# Antibody Fv variants against a Bacillaceae bacteriocin immunity protein

Target, the bacteriocin immunity protein: MTSEHLLAAYQTLWLNRSFAPKQSMTSEDQLREAILKDLRDEMTHPRVRQTPYVKYHLGIKRILNSSLSSDEKVALTSLYTNLLDSCI

Starting Fv, with heavy and light chains each numbered sequentially: VH: EVQLVQSGAEVKKPGASVKVSCKASGYTFTDHPMHWVRQAPGQGLEWIGYIFLLLDTITYRRKFQGRVTMTADTSTSTVYMELSSLRSEDTAVYYCARLKTVFDPGNKRSYWGQGTLVTVSS VL: DVQVTQSPSSLSASVGDRVTITCRSSQSVDLLSLYILLSWYLHKPGKAPQLLIYEASKRASGVPDRFSGSGSGTDFTLTISSLQPEDFATYYCQQRYSKPLTFGQGTKVEIK

Folding the sequences together gives this model.
Amino acid sequence: MTSEHLLAAYQTLWLNRSFAPKQSMTSEDQLREAILKDLRDEMTHPRVRQTPYVKYHLGIKRILNSSLSSDEKVALTSLYTNLLDSCI
Amino acid sequence: EVQLVQSGAEVKKPGASVKVSCKASGYTFTDHPMHWVRQAPGQGLEWIGYIFLLLDTITYRRKFQGRVTMTADTSTSTVYMELSSLRSEDTAVYYCARLKTVFDPGNKRSYWGQGTLVTVSS
Amino acid sequence: DVQVTQSPSSLSASVGDRVTITCRSSQSVDLLSLYILLSWYLHKPGKAPQLLIYEASKRASGVPDRFSGSGSGTDFTLTISSLQPEDFATYYCQQRYSKPLTFGQGTKVEIK
């Protein structure tokens, strides 16, 4: 499964969200950045941001409740878990 | 003010166990990992593991797996590190630490206990 | 496991000298070149380690601007632009990209 495929799969999880292309970033880097931004709650006003641990829980639930394939779900949940672990 | 205060020095015989305490104050200690690091005489810093109560997670460096146990008492805000089957090479200063992480907003420092000397001698 | 190796193991310098210490990791410790999970610590006998630099180049609270860090990927440098008497200590790099956390073997900076 390519990083481009997995990035596209991840992007389908988000309603009303536009993912602007980023020049000079690989699909792998774009995916990791998007997940890290979610864990940091960067789309929420700083004063009312949720903790990365609440965001992790919500992120995992979003992936598991989706129509993505089992392989896509394993890859995305593994990536959320690995990124959280590096940042704690 | 964040403070980590450790128990006093210990002298142990080979084969015994030691339990070092680290009392946290000035923050909600359950919400941050607590790491343990040691330094043997003439050696560098060595990471032992961490305990993180919020996620109910404990991780030990492989070489200590089976000999180290980390626990906590939330009523006293105290973390414990117990090392069993002591050998002479376990002689070291043991530190507890709250390390700077990506998810620690507004904080730009690490916090360390004063260190606990554990001497293992016959 | 990610290993980090420092060079030199020790050096002698005078007050006012520029000091450079290098650290090499066995694999990249970058998260997207935004979060370079490499730290530098200062350690004096009888005292707890002190964080100097986090994320390769960011100074910790209260650290003088004579300390700077640089590098990405696997190669990192700590620079002291003008050594002061209080800077004679042992310096450690540490990666926190993956567990186990690992420290370099240390670089002892001694008065010449």

All structures and binding outcomes here were predicted, and none was measured in an experiment.

## The CDR3 loops and light CDR1

In trial 1, light K99→S scored below the starting design, which served as the reference until a variant surpassed it. In light CDR3, K99 had hydrogen-bonded to the backbone of target D85 and I88. The variant could not be placed confidently on the target, perhaps because serine lacked the reach to replace those bonds.

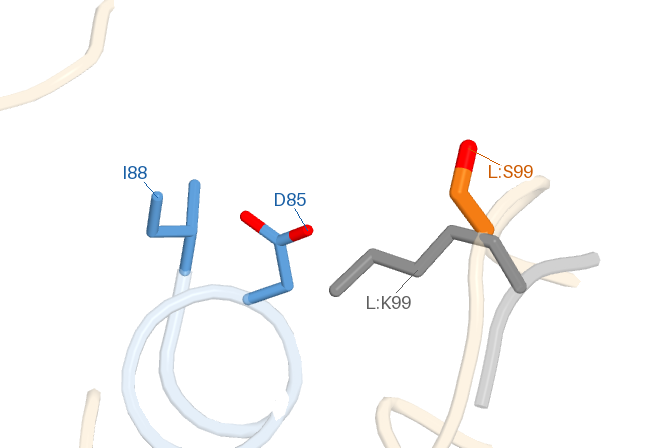
Light K99→S beside target D85 and I88, with the old side chain gray, the new one orange and target residues blue. Here and below, any dashes link polar atoms that lie close in one sampled model; only those that persist from model to model count as bonds in the text.

Computed binding went down with heavy F103→W in trial 2. This heavy CDR3 phenylalanine had nestled among target R40, P52, L84, C87 and I88. No reliable pose emerged with tryptophan, whose larger ring may have fitted this mostly nonpolar pocket poorly.

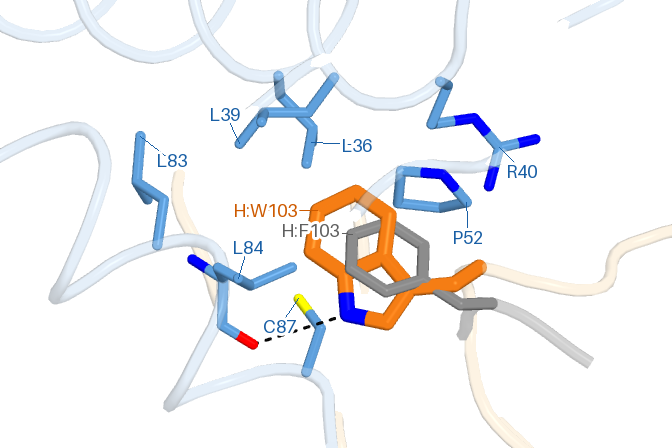
Heavy F103→W among target L36, R40, P52, L84 and C87.

Trial 3, light Y35→F, was computed to be unfavorable. The tyrosine, in light CDR1, had lain against target L36 and R40 and hydrogen-bonded to R40. Phenylalanine lacks only the hydroxyl, which suggested that the bond mattered, although the variant's pose was uncertain.

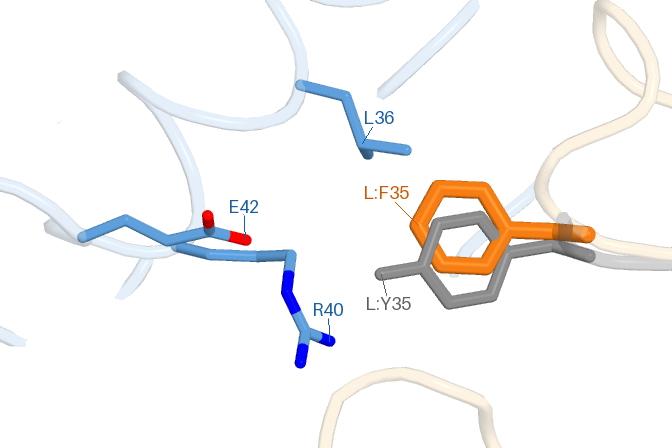
Light Y35→F laid onto the earlier design's pose, near target L36, R40 and E42.

With light L32→H in trial 4, computed binding went up, and the variant became the reference. Leucine had touched D29, R32 and E33 on a charged stretch of target helix. Histidine rested against E33, and neighboring light L31 gained a backbone hydrogen bond to target R32. A polar residue probably suited this surface better.

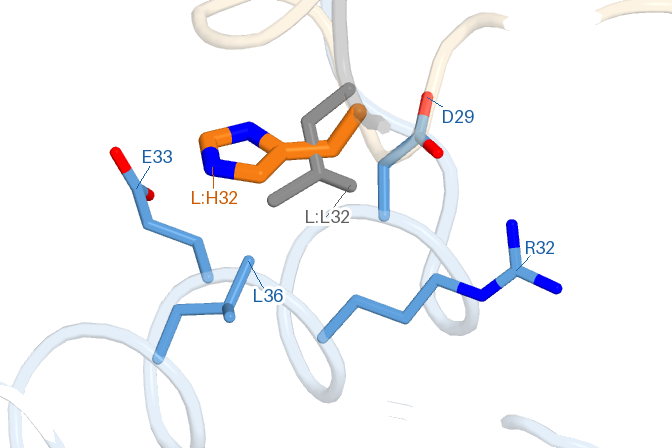
Light L32→H facing target D29, R32, E33 and L36.

## Heavy CDR3 and CDR2

Heavy F103→M scored far below the reference in trial 5. The ring's contacts in the reference were target L39, R40, P52, L84, C87 and I88. Methionine gave no dependable pose, suggesting that a flexible nonpolar chain could not stand in for a flat, rigid ring.

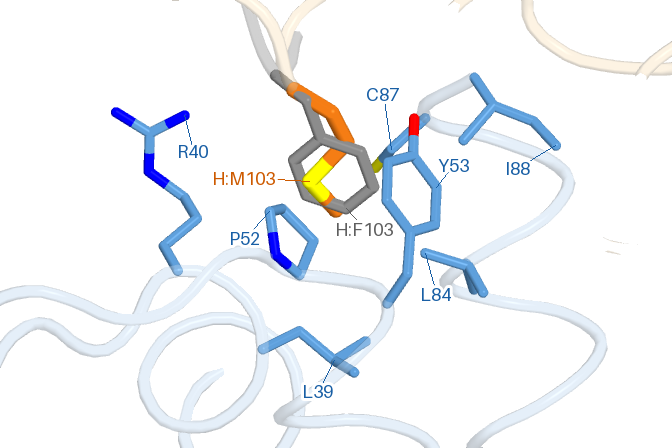
Heavy F103→M with target L39, R40, P52, L84, C87 and I88.

In trial 6, heavy Y50→K sent computed binding sharply down. This heavy CDR2 tyrosine had only grazed target D85 and I88, and the variant's placement was uncertain, so the contacts did not explain so large a loss. The ring may have supported the surrounding loops.

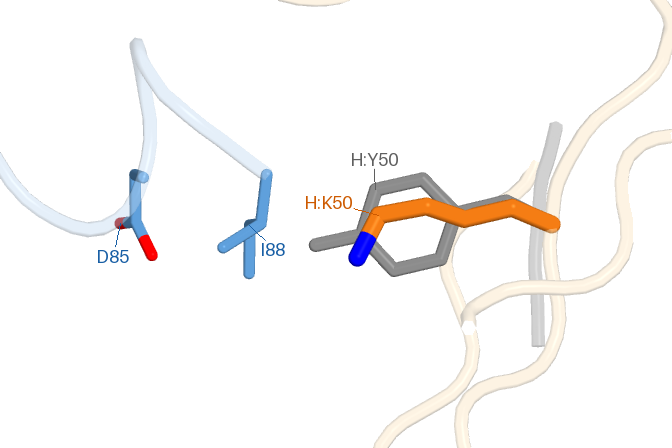
Heavy Y50→K near target D85 and I88.

Trial 7 repeated heavy F103→W, now alongside light H32, and was computed to be strongly unfavorable. Phenylalanine's packing around target P52, L84 and C87 again gave way to an unreliable pose. The light CDR1 mutation had apparently done nothing to accommodate the bigger ring.

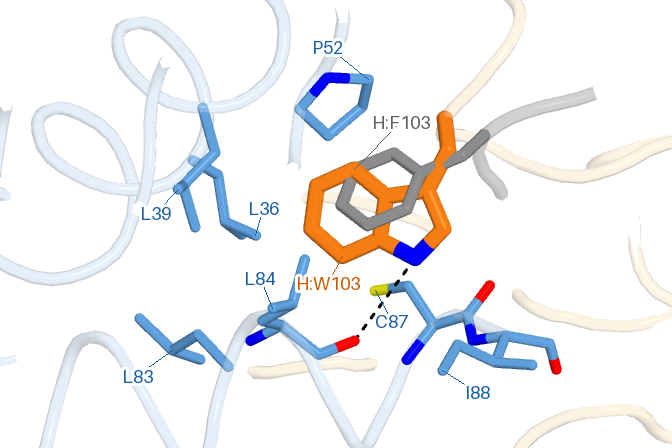
Heavy F103→W beside target L39, P52, L84, C87 and I88.

## Light CDR1 and the loops around the target's C-terminal end

Light L34→S scored above the reference in trial 8 and was carried forward. Neither residue held a steady contact with the target, so the contacts offered no explanation. Serine may have favored a useful shape of light CDR1, or removed a nonpolar group that had no partner.

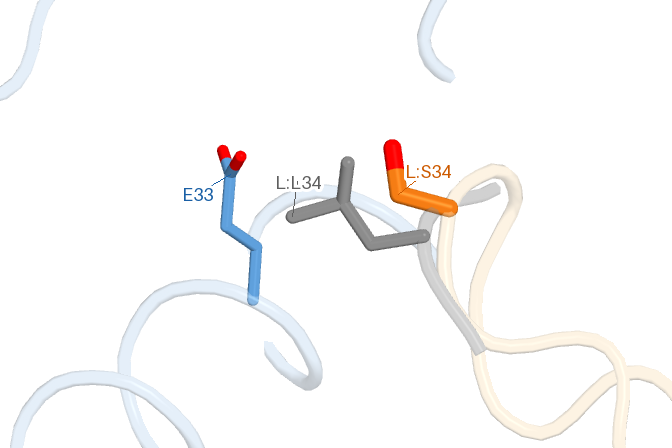
Light L34→S near target E33.

Computed binding went far down in trial 9, with light K99→M. Lysine had donated hydrogen bonds to the backbone of target D85 and I88, and the variant had no trustworthy pose. Methionine has similar length but no amino group. Together with the serine result, this suggested that the position needed both reach and a charged donor.

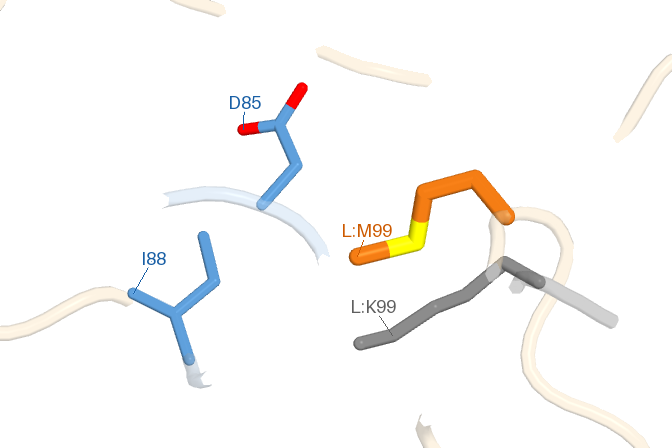
Light K99→M beside target D85 and I88.

In trial 10, light L37→N was computed to be unfavorable. Packing against target S86 was exchanged for a hydrogen bond to its backbone, and light Y35 gained a bond to target E42. However, heavy T101 and F103 lost touch with target I88, as did light L31 with target L83. The new polar contacts seemingly did not repay the lost packing.

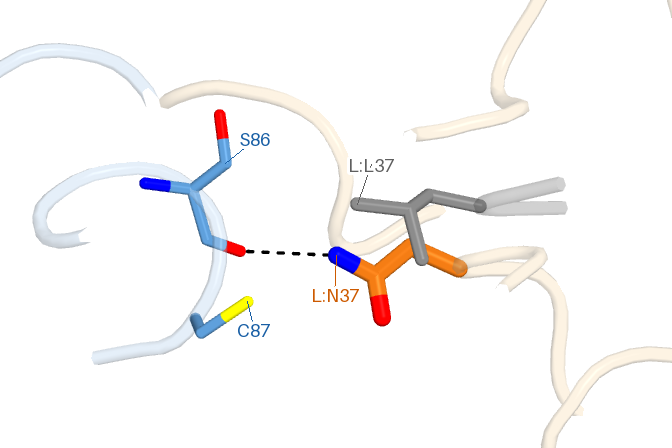
Light L37→N next to target S86 and C87.

Heavy V102→I, trial 11, scored below the reference. Isoleucine kept valine's contact with target C87 and added a backbone hydrogen bond to target R40, while heavy F103 reached target L36 and light Y35 bonded to target E42. Against that, heavy T101 and F103 left target I88, and light Y97 lost its backbone bond to target S86. The extra bulk may have nudged the Fv away from the target's C-terminal end.

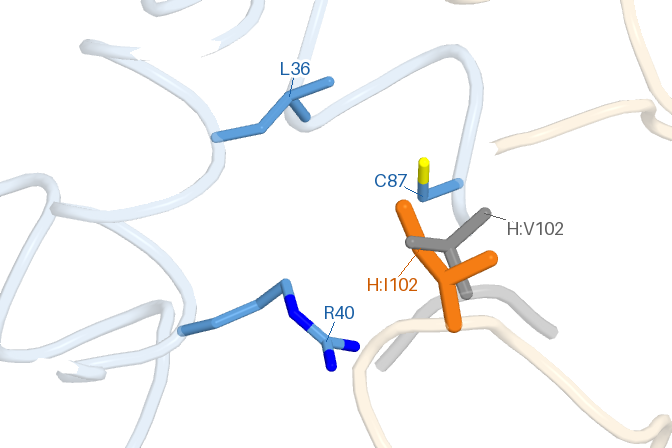
Heavy V102→I with target L36, R40 and C87.

Trial 12 introduced light R96→Y, and computed binding went steeply down. In the reference, this light CDR3 arginine had hydrogen-bonded to the backbone of target I88. The variant could not be positioned reliably. A stiff, neutral ring was probably a poor substitute for a flexible, positive donor at the end of the target chain.

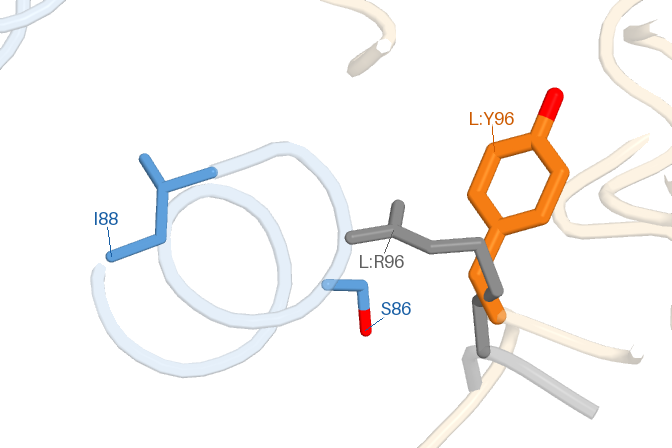
Light R96→Y near target S86 and I88.

## The nonpolar pocket and its rim

In trial 13, heavy F103→W scored far below the reference, which now carried light H32 and S34. This time tryptophan had a defined pose. It kept most of phenylalanine's contacts, added target L36 and L83, and bonded to the backbone of target L84, while light H32 bonded to the backbone of target D29. Yet neither it nor heavy T101 touched target I88 any longer, and light L31 and L37 came off target S86. The larger ring appeared to fill the pocket at the expense of the packing around it.

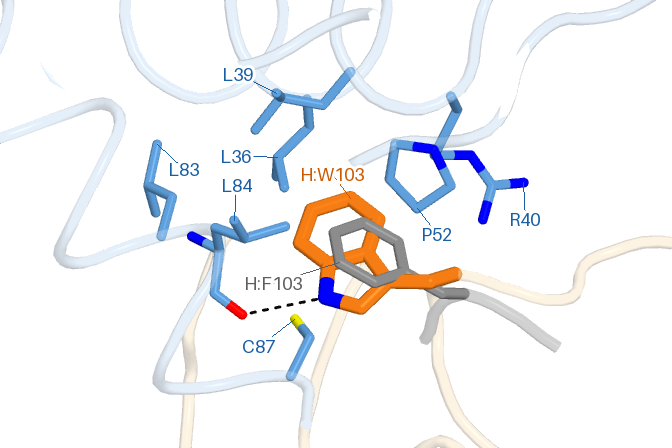
Heavy F103→W among target L36, L39, R40, P52, L83, L84 and C87.

Light L31→F was computed to be highly unfavorable in trial 14. The leucine had fitted against target L36, L83 and S86, bridging two helices, with a backbone hydrogen bond to target R32. Phenylalanine yielded no credible pose and was possibly too bulky for that space.

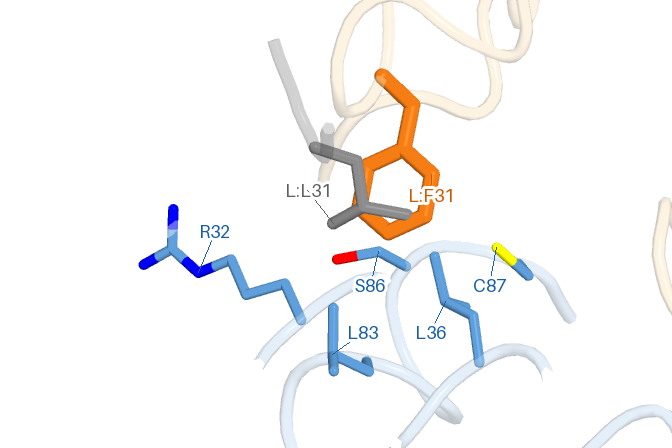
Light L31→F with target R32, L36, L83 and S86.

Computed binding went down with heavy F103→L in trial 15. Leucine retained target P52 and C87 but no longer reached L39, R40, L84 or I88, and heavy T101 also lost target I88. New hydrogen bonds, from light S33 to target D29 and from light R96 to the backbone of target C87, apparently could not offset an underfilled pocket.

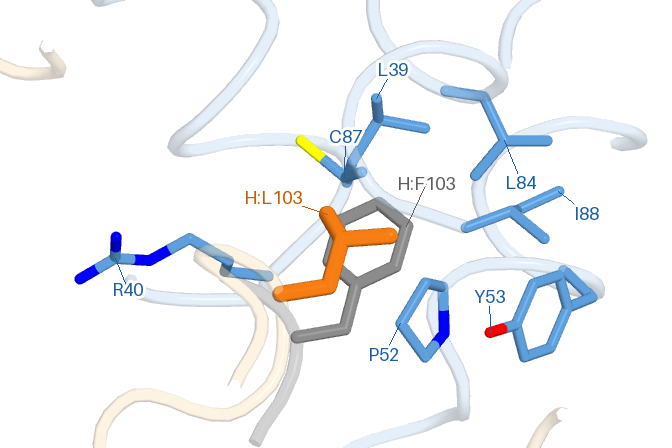
Heavy F103→L beside target L39, R40, P52, L84, C87 and I88.

Trial 16, heavy F52→R, scored far below the reference. From heavy CDR2, the phenylalanine had pressed against target Y53 and I88. Arginine left the pose unresolved, plausibly because it brought a charge onto a largely nonpolar patch.

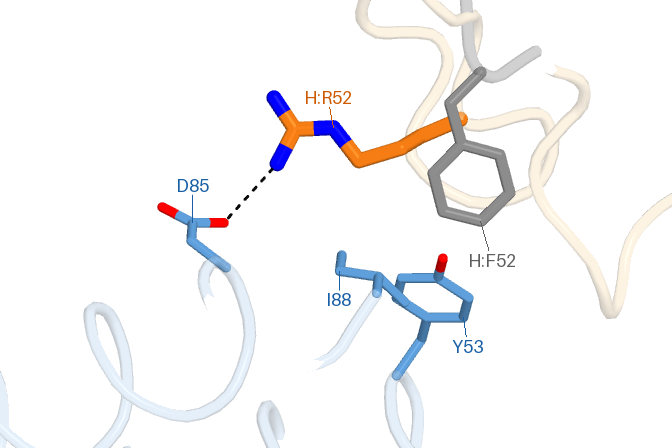
Heavy F52→R near target Y53, D85 and I88.

## Light CDR1 at target D29, R32 and E33

In trial 17, light H32→T was computed to be favorable and joined the reference. Histidine had been touching target D29 and E33, whereas threonine lay against R32 and E33 and hydrogen-bonded to E33. Light S33 gained backbone and side-chain bonds to target D29, and light S34 a backbone bond to target E33, although heavy T101 lost target I88. The smaller polar residue probably let the loop settle closer to the helix.

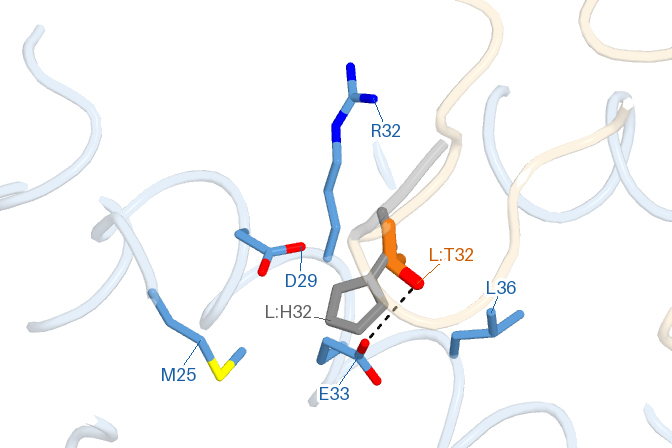
Light H32→T facing target D29, R32 and E33.

With light S34→G in trial 18, computed binding went far down. Serine had by then been bonding to target E33 through both backbone and side chain. Glycine made no stable contact, though heavy T101 regained target I88. Losing the hydroxyl and loosening the loop may both have contributed.

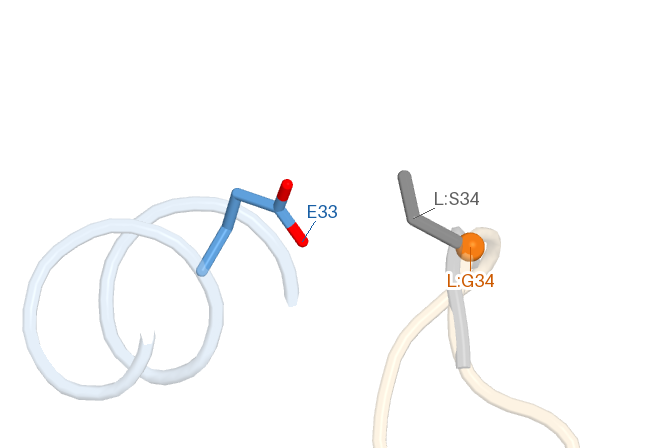
Light S34→G next to target E33.

## The interface as a whole

The best design came from trial 17. It carried light L32→T + L34→S relative to the starting design and scored far above it, with a confidently predicted interface.

Its sequence: VH: EVQLVQSGAEVKKPGASVKVSCKASGYTFTDHPMHWVRQAPGQGLEWIGYIFLLLDTITYRRKFQGRVTMTADTSTSTVYMELSSLRSEDTAVYYCARLKTVFDPGNKRSYWGQGTLVTVSS VL: DVQVTQSPSSLSASVGDRVTITCRSSQSVDLTSSYILLSWYLHKPGKAPQLLIYEASKRASGVPDRFSGSGSGTDFTLTISSLQPEDFATYYCQQRYSKPLTFGQGTKVEIK

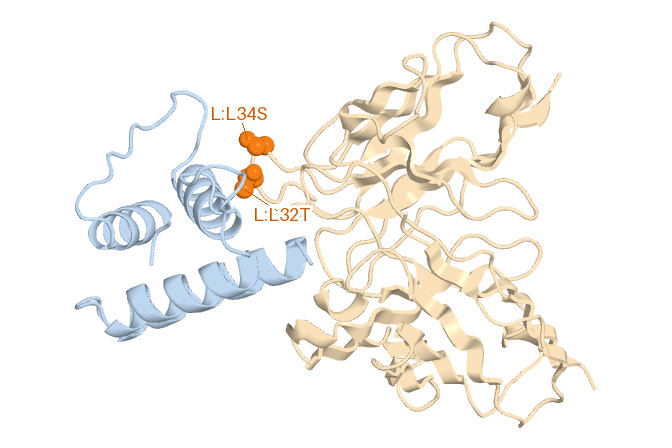
The whole final complex, with the target pale blue, the binder pale orange and side chains that differ from the start as orange spheres.

The predictions favored a closely fitted nonpolar center. Heavy F103 sat among target R40, P52, L84, C87 and I88, and outperformed tryptophan, methionine and leucine. Around it, the preferred residues were heavy V102 on target C87, heavy F52 on target Y53 and I88, light L31 between the helices, and light L37 on target S86. Heavy L54 and L55 also covered target Y53 but were never varied.

At the edges, the predictions favored hydrogen-bond donors. Long, positive side chains at light 96 and 99 suited the target's C-terminal backbone, and the tyrosine at light 35 suited target R40. Small hydroxyl-bearing residues at light 32 to 34 matched target D29 and E33.

The mutations to avoid, by these predictions, were extra bulk in or beside the pocket, a positive charge in place of heavy Y50 or F52, removal of the edge donors, and glycine at light 34. New hydrogen bonds did not raise computed binding when heavy 103 lost contact with target I88 in the same variant.